Side-chain replacements in a nanobody against a Streptomyces STAS domain protein

The target is a STAS domain-containing protein from Streptomyces, and the sequence used here may cover just one domain of it.

Target sequence: MESPKVTVRSDADGVYVVSCAGEFDQDTIGELGTICARLDSGAKLLVLDVKNVAFADSSFLNTLIRLRNTRPLVLEGPLPDQLSRLLTLTGALGLFEMRDDDAQAS

Starting binder, a nanobody (VHH) of 116 residues: EVQLQASGGGLVQAGGSLRLSCAASRSLSDLQTMGWYRQAPGKQRELVASIYNFGYIEYPDSVKGRFAISRDNAENTVYLQMNSLKPEDTAVYYCNTRDKSQRDFWGQGTQVTVSS

The two are predicted to dock like this:
Amino acid sequence: MESPKVTVRSDADGVYVVSCAGEFDQDTIGELGTICARLDSGAKLLVLDVKNVAFADSSFLNTLIRLRNTRPLVLEGPLPDQLSRLLTLTGALGLFEMRDDDAQAS
Amino acid sequence: EVQLQASGGGLVQAGGSLRLSCAASRSLSDLQTMGWYRQAPGKQRELVASIYNFGYIEYPDSVKGRFAISRDNAENTVYLQMNSLKPEDTAVYYCNTRDKSQRDFWGQGTQVTVSS
Repeated sequence: MESPKVTVRSDADGVYVVSCAGEFDQDTIGELGTICARLDSGAKLLVLDVKNVAFADSSFLNTLIRLRNTRPLVLEGPLPDQLSRLLTLTGALGLFEMRDDDAQAS
Repeated sequence: EVQLQASGGGLVQAGGSLRLSCAASRSLSDLQTMGWYRQAPGKQRELVASIYNFGYIEYPDSVKGRFAISRDNAENTVYLQMNSLKPEDTAVYYCNTRDKSQRDFWGQGTQVTVSS
């Protein structure tokens, strides 16, 4: 089981990128929630980089929906296959705006 | 399925302006991110401007302050106002959108040529 990692960087004035790696479930999702809650109200955009998410369950999805409902949020892909399938099967794929990885602009 | 019709390209002197238009065949409220990309000969396609459905706009540094993306939901059209044009802006410009299933749709390109 791959341990989750959540890191934050500032990408531009008011734009924060939160990178998620590893496996996320109800036992491991707490750090993501904590980190996102600490971003100040001045954030203009939250980018959740999900390309290294190895596993995600309904707790991860519920966290994404809550963040999307409370602030401007985009996902940065490409979506890993397991996460893409989760979003498709739950009908949630259309809830999220996507941002292309810079490497995808080739 | 979404069809995109791009127009407004042409030849212009350095320092000049052009306005590109991209008309969509569906309501913009049914779509997600819309954007403009460009590709010069021998180069990779690159983002020039994007606008998310919640209104946030992104530009790369190479065009920031010179280009402005906007949209008109009543006309189902996205615009790119290009000011202070440089020869380096010469490229084929494409509009793009994603639908809620994350499928990409591309318009036909429109040539922009900036002479010195």

The site centers on the target's stretch from Leu93 to Asp100, which leaves a helix and continues as a loop. It offers exposed backbone and the charged side chains of Glu97, Arg99 and Asp100. Beside it, Leu45, Pro72, Leu73 and Val74 form a hydrophobic patch. Numbering is sequential along each chain and follows no antibody scheme.

The starting binder meets the stretch with CDR1 and CDR3, while the aromatic rings of CDR2 cover the patch. Each variant makes one replacement in the template, meaning the best design so far. All structures and binding effects described here are computed predictions, not laboratory measurements.

1. Thr33Arg on the binder: predicted binding is up against the template. In CDR1, Thr33 hydrogen-bonds to target Glu97 through both backbone and side chain. Arginine keeps the backbone bond and reaches target Asp100 to form a salt bridge. Binder Tyr52 gains contact with target Arg99, while binder Asn53 loses its side-chain bond and packing with Glu97. The new charge pair likely outweighs these losses, and Thr33Arg is carried forward.

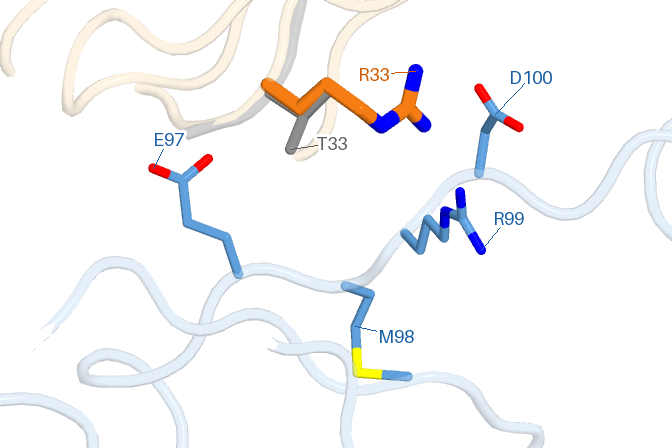
Thr33Arg, with the old side chain in gray, the new one in orange, and target Glu97, Met98, Arg99 and Asp100 in blue. Only one of the repeated predictions is pictured each time, with dashes for its possible hydrogen bonds; the text follows the consensus of the predictions, so the two can differ.

2. Per the model, Arg33Phe probably impairs recognition of the target severely. Binder Arg33 lies against target Asp100 and pairs with its charge, whereas the phenylalanine variant has no reliable bound position. A rigid, uncharged ring is presumably a poor partner for this acidic part of the loop. The template keeps Arg33.

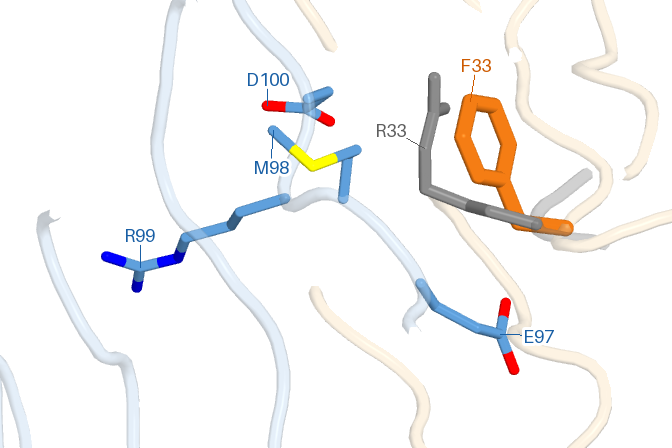
Arg33Phe laid onto the template's pose, with target Glu97, Met98, Arg99 and Asp100.

3. For the Phe54Leu variant, we'd expect binding to be much weaker than the template's. The ring of Phe54, in CDR2, rests on target Leu45, Pro72, Val74 and Glu97. With leucine, no convincing complex emerges. Leucine is hydrophobic too, so the patch seems to call for the size and flat shape of the ring as well. Phe54 stays.

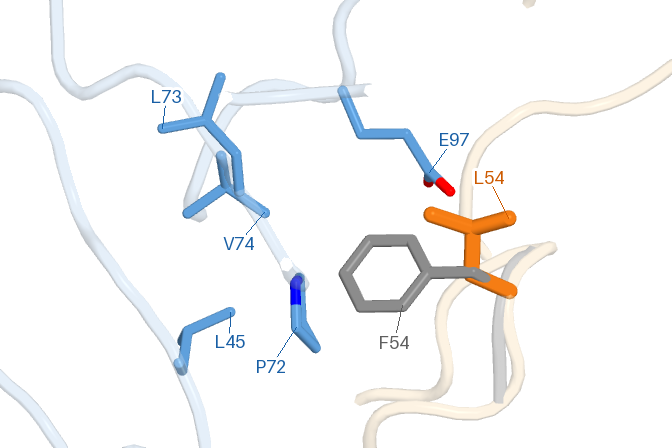
Phe54Leu overlaid on the template's pose, with target Leu45, Pro72, Leu73, Val74 and Glu97.

4. The Arg98Leu variant is predicted to bind far less strongly than the template. Arg98, in CDR3, pairs with target Asp100 in the starting design, but in the current template it only grazes target Met98. The leucine variant's placement is uncertain, and so slight a contact does not explain so large a loss. The replacement is dropped.

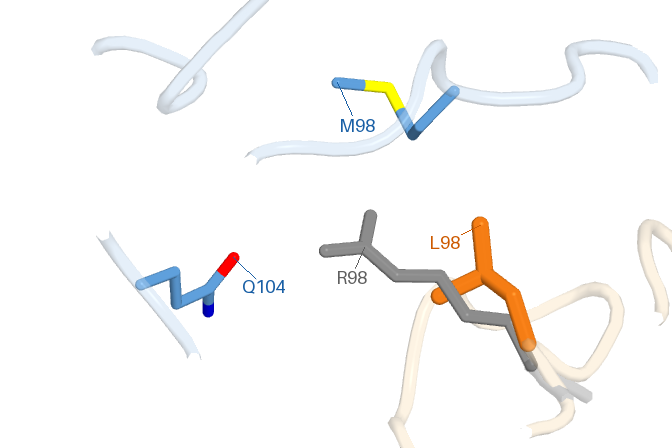
Arg98Leu laid onto the template's pose, with target Met98 and Gln104.

5. Gln102Asn is flagged by the prediction as probably much looser than the template. Gln102, in CDR3, hydrogen-bonds to the backbone of target Leu93 and Phe96 and leans on Leu93. Asparagine offers the same amide on a chain one methylene shorter, yet gives no dependable complex. Reach therefore appears to matter, and Gln102 is retained.

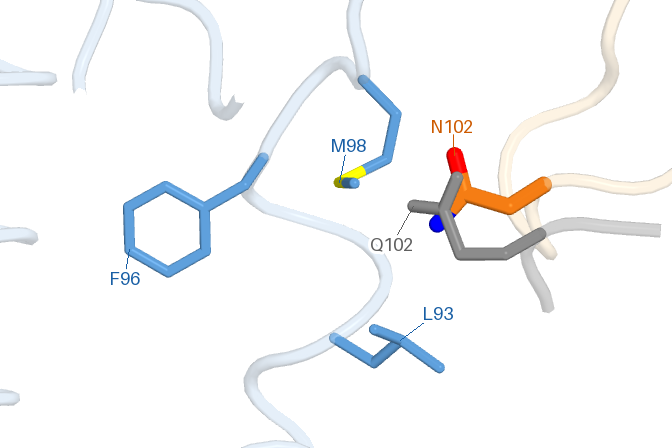
Gln102Asn, with target Leu93, Phe96 and Met98.

6. Relative to the template, Asn53Asp seems in the model to strongly disfavor complex formation. Asn53, in CDR2, hydrogen-bonds through its backbone to target Glu97. Aspartate could in principle do the same, but the variant finds no well-defined position. A likely cause is repulsion between the new carboxylate and that of Glu97. The template is unchanged.

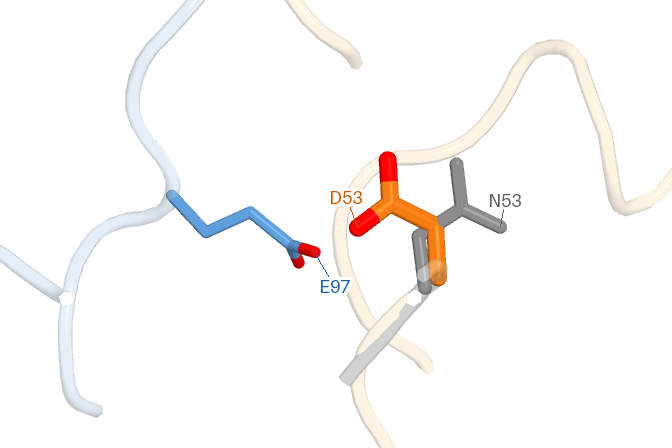
Asn53Asp overlaid on the template's pose, with target Glu97.

7. Gln32Trp on the binder: computed binding is sharply down against the template. Gln32, in CDR1, hydrogen-bonds to the backbone of target Gly94 and Phe96 and lies along Glu97. The tryptophan variant cannot be placed with any assurance. Its bulky indole probably cannot approach the backbone as a slender, flexible polar chain does, and it is not adopted.

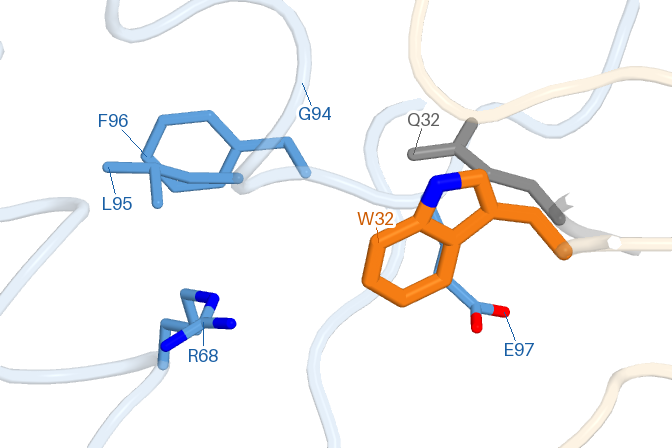
Gln32Trp, with target Arg68, Gly94, Leu95, Phe96 and Glu97.

8. Per the model, Arg98Ser probably does great harm to recognition of the target. Binder Arg98 again starts from a marginal contact with target Met98, and again its replacement leaves no credible complex. A small polar residue thus fares like a hydrophobic one. Arginine may supply useful charge or support the shape of CDR3, but the contacts do not settle this. Arg98 stays.

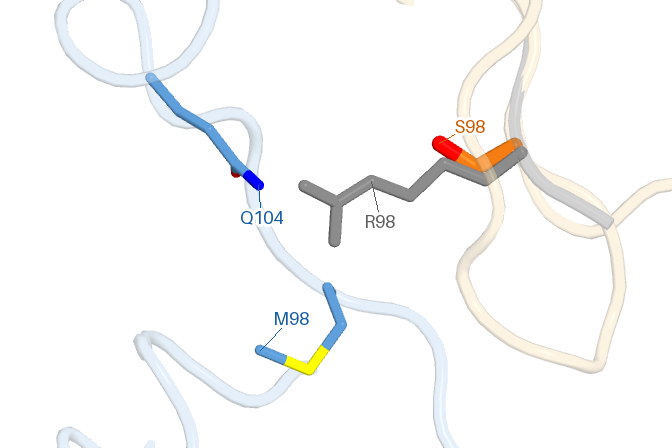
Arg98Ser laid onto the template's pose, with target Met98 and Gln104.

9. For the Gln32Arg variant, we'd expect binding to be stronger than the template's. Arginine keeps the bond to the backbone of target Gly94 and the contact with Glu97, though it gives up the bond to Phe96. Elsewhere, binder Asn53 recovers its side-chain bond and packing with Glu97, and binder Arg98 forms a salt bridge with target Asp100. The benefit may come from these neighbors and from added positive charge near an acidic loop. Gln32Arg joins Thr33Arg in the template.

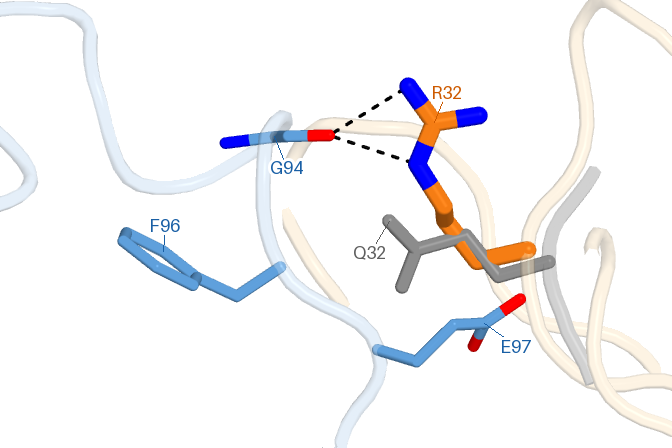
Gln32Arg, with target Gly94, Phe96 and Glu97.

10. The Phe54Trp variant is expected to bind much less strongly than the template. Binder Phe54 now touches target Leu73 as well as Leu45, Pro72, Val74 and Glu97. Tryptophan gives no trustworthy arrangement on this surface. Taken with the leucine result, this suggests a close fit that a larger ring also upsets. Phe54 is kept.

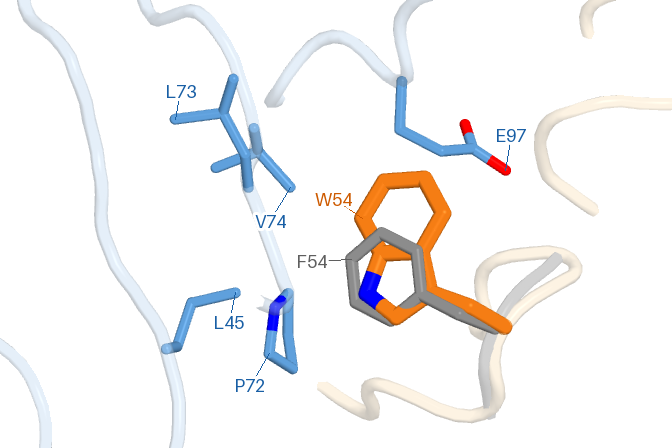
Phe54Trp overlaid on the template's pose, with target Leu45, Pro72, Leu73, Val74 and Glu97.

11. Lys100Ile is flagged in the calculation as probably far looser than the template. Lys100, in CDR3, shares a backbone-to-backbone hydrogen bond with target Gly94, and the variant's position is unresolved. That bond needs no particular side chain, so it does not directly explain the result. Beta-branching may distort the loop, or the lost charge may matter. Lys100 remains.

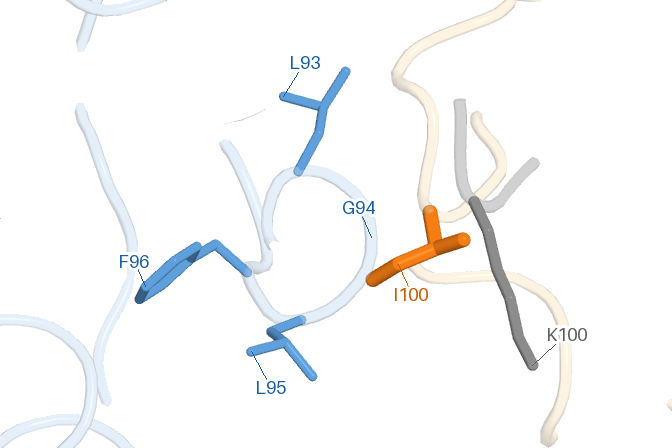
Lys100Ile laid onto the template's pose, with target Leu93, Gly94, Leu95 and Phe96.

12. Relative to the template, Gln102Leu is predicted to disfavor complex formation heavily. Binder Gln102 bonds to the backbone of target Leu93 and Phe96 while nestling against Leu93 and Met98. Leucine might suit those nonpolar neighbors, but its side chain cannot form hydrogen bonds, and no clear binding mode appears. The amide seems important, and the template keeps it.

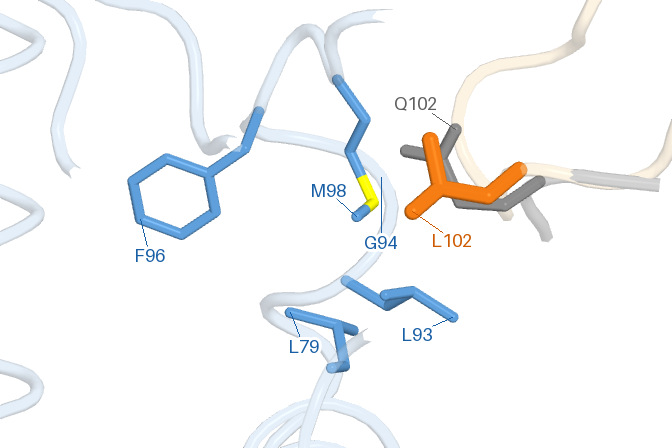
Gln102Leu overlaid on the template's pose, with target Leu79, Leu93, Gly94, Phe96 and Met98.

13. Gln102Val on the binder: modelled binding is far down against the template. Valine is short and nonpolar, with no means of replacing the bonds to target Leu93 and Phe96, and it too yields no reliable complex. Together, the replacements at this position suggest that both glutamine's length and its amide are needed. Gln102 stays.

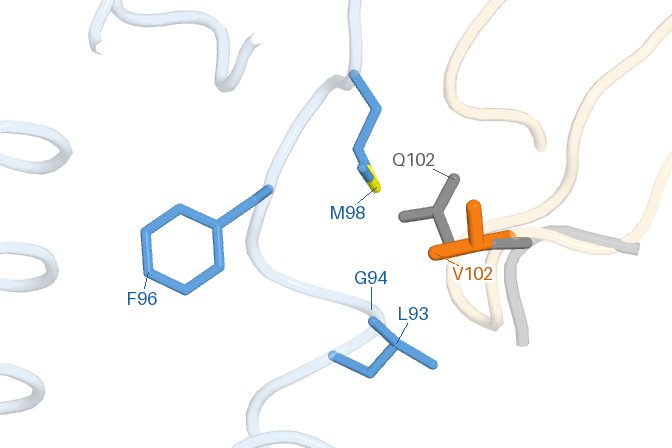
Gln102Val, with target Leu93, Gly94, Phe96 and Met98.

14. Per the model, Ile57Pro probably enhances recognition of the target. Neither residue at this CDR2 position makes lasting contact with the target. Elsewhere, binder Arg33 gains a hydrogen bond to the backbone of target Met98, while binder Arg98 loses its salt bridge with target Asp100. The effect looks indirect: proline restricts the backbone and may steady CDR2 in a useful shape. Ile57Pro enters the template.

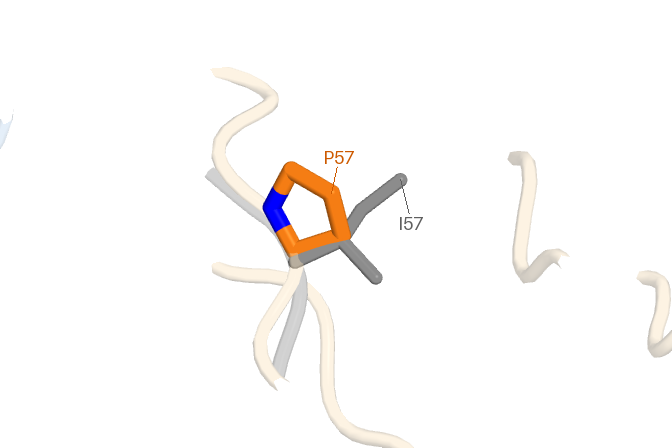
Ile57Pro, with no target residue close enough to be drawn.

15. For the Tyr56Lys variant, we'd expect binding to be far weaker than the template's. Tyr56, in CDR2, lies against target Lys44 and Leu45, and with lysine the binder has no settled position. The replacement removes a broad ring and brings a positive charge toward target Lys44, either of which could account for the loss. Tyr56 is retained.

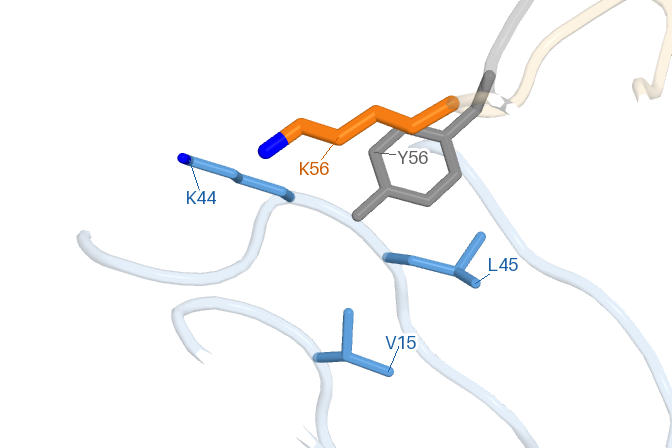
Tyr56Lys laid onto the template's pose, with target Val15, Lys44 and Leu45.

16. The Arg32Gln variant is predicted to bind less strongly than the template. The restored glutamine, like arginine, bonds to the backbone of target Gly94 and touches Glu97. The differences lie elsewhere: binder Phe54 loses contact with target Leu73 and Glu97, and binder Gln102 with target Met98. As in variant 9, Arg32 seems to help other residues seat themselves, and it stays.

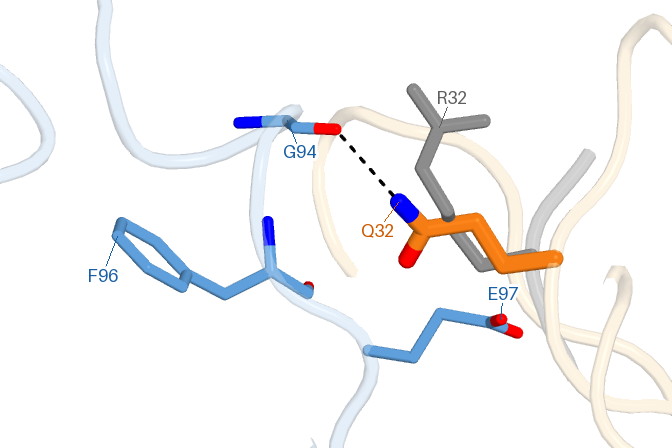
Arg32Gln, with target Gly94, Phe96 and Glu97.

17. Phe54Val is flagged by the model as probably much looser than the template. Binder Val54 touches target Pro72 and makes a backbone hydrogen bond to Glu97, but no longer reaches Leu45, Leu73 or Val74. Binder Asn53 also loses its packing against Glu97. New contacts from binder Trp106 to target Ala103 and Gln104 apparently cannot make up for the uncovered patch. The replacement is not kept.

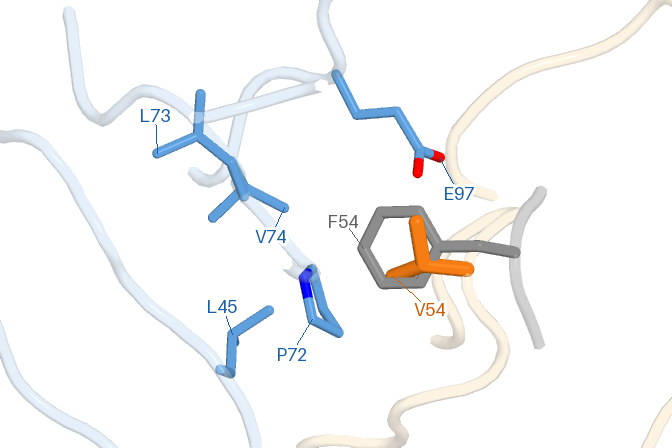
Phe54Val, with target Leu45, Pro72, Leu73, Val74 and Glu97.

18. Relative to the template, Tyr52Arg seems in the prediction to greatly disfavor complex formation. Tyr52, in CDR2, spans target Val74, Glu97 and Arg99, whereas the arginine variant cannot be placed reliably. Any attraction to Glu97 may be outweighed by loss of the ring and repulsion from target Arg99. Tyr52 remains.

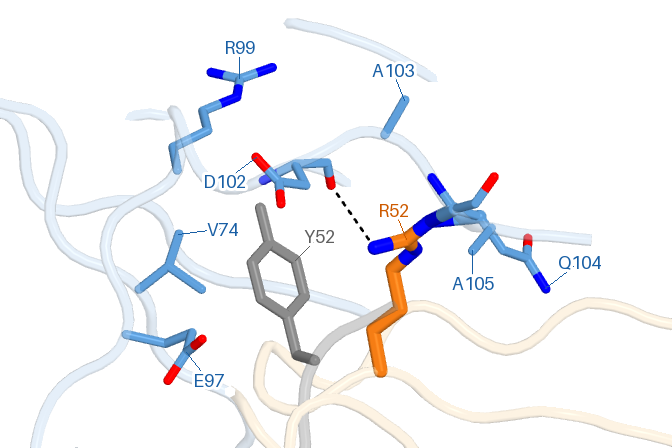
Tyr52Arg, with target residues including Val74, Glu97, Arg99 and Asp102.

The best design overall is variant 14, which carries Gln32Arg+Thr33Arg+Ile57Pro. Its predicted binding is far better than the starting design's, although its modelled interface is only moderately certain.

Final sequence: EVQLQASGGGLVQAGGSLRLSCAASRSLSDLRRMGWYRQAPGKQRELVASIYNFGYPEYPDSVKGRFAISRDNAENTVYLQMNSLKPEDTAVYYCNTRDKSQRDFWGQGTQVTVSS

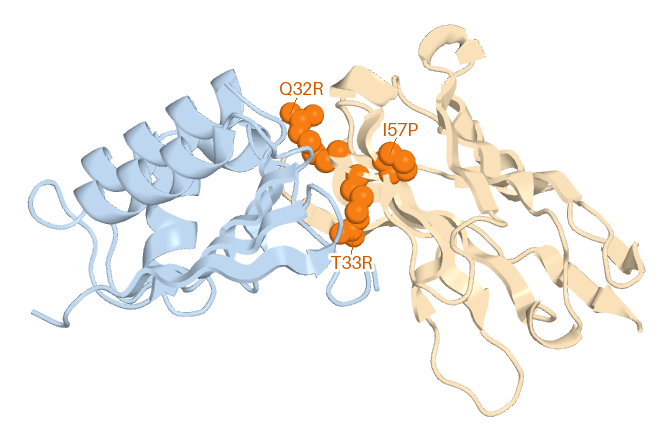
The whole final complex, with the target in pale blue, the binder in pale orange and the side chains changed by Gln32Arg+Thr33Arg+Ile57Pro as orange spheres.

Along the target's loop, the predictions favor long hydrogen-bonding side chains on the binder. Arg32 reaches the backbone of target Gly94, Arg33 pairs with target Asp100, and Gln102 bonds to the backbone of target Leu93 and Phe96. Beside target Glu97, neutral Asn53 is preferred to aspartate. Over and around the hydrophobic patch, they favor the binder's aromatic Tyr52, Phe54 and Tyr56, with proline just beyond them at position 57.

In the final model, binder Glu58 also pairs with target Arg99, framework Tyr37 bonds to target Asp100, and framework Leu47 touches target Asp102 and Ala103, though no variant tests these positions.

The predictions argue against bulky rings at binder positions 32 and 33, smaller or larger residues at 54, and shorter or nonpolar ones at 102. Positive charge is favored at 32 and 33, but not in place of the tyrosines at 52 and 56, which lie beside basic target residues. Binder Arg98 and Lys100 are also best kept, even though their modelled contacts do not show why.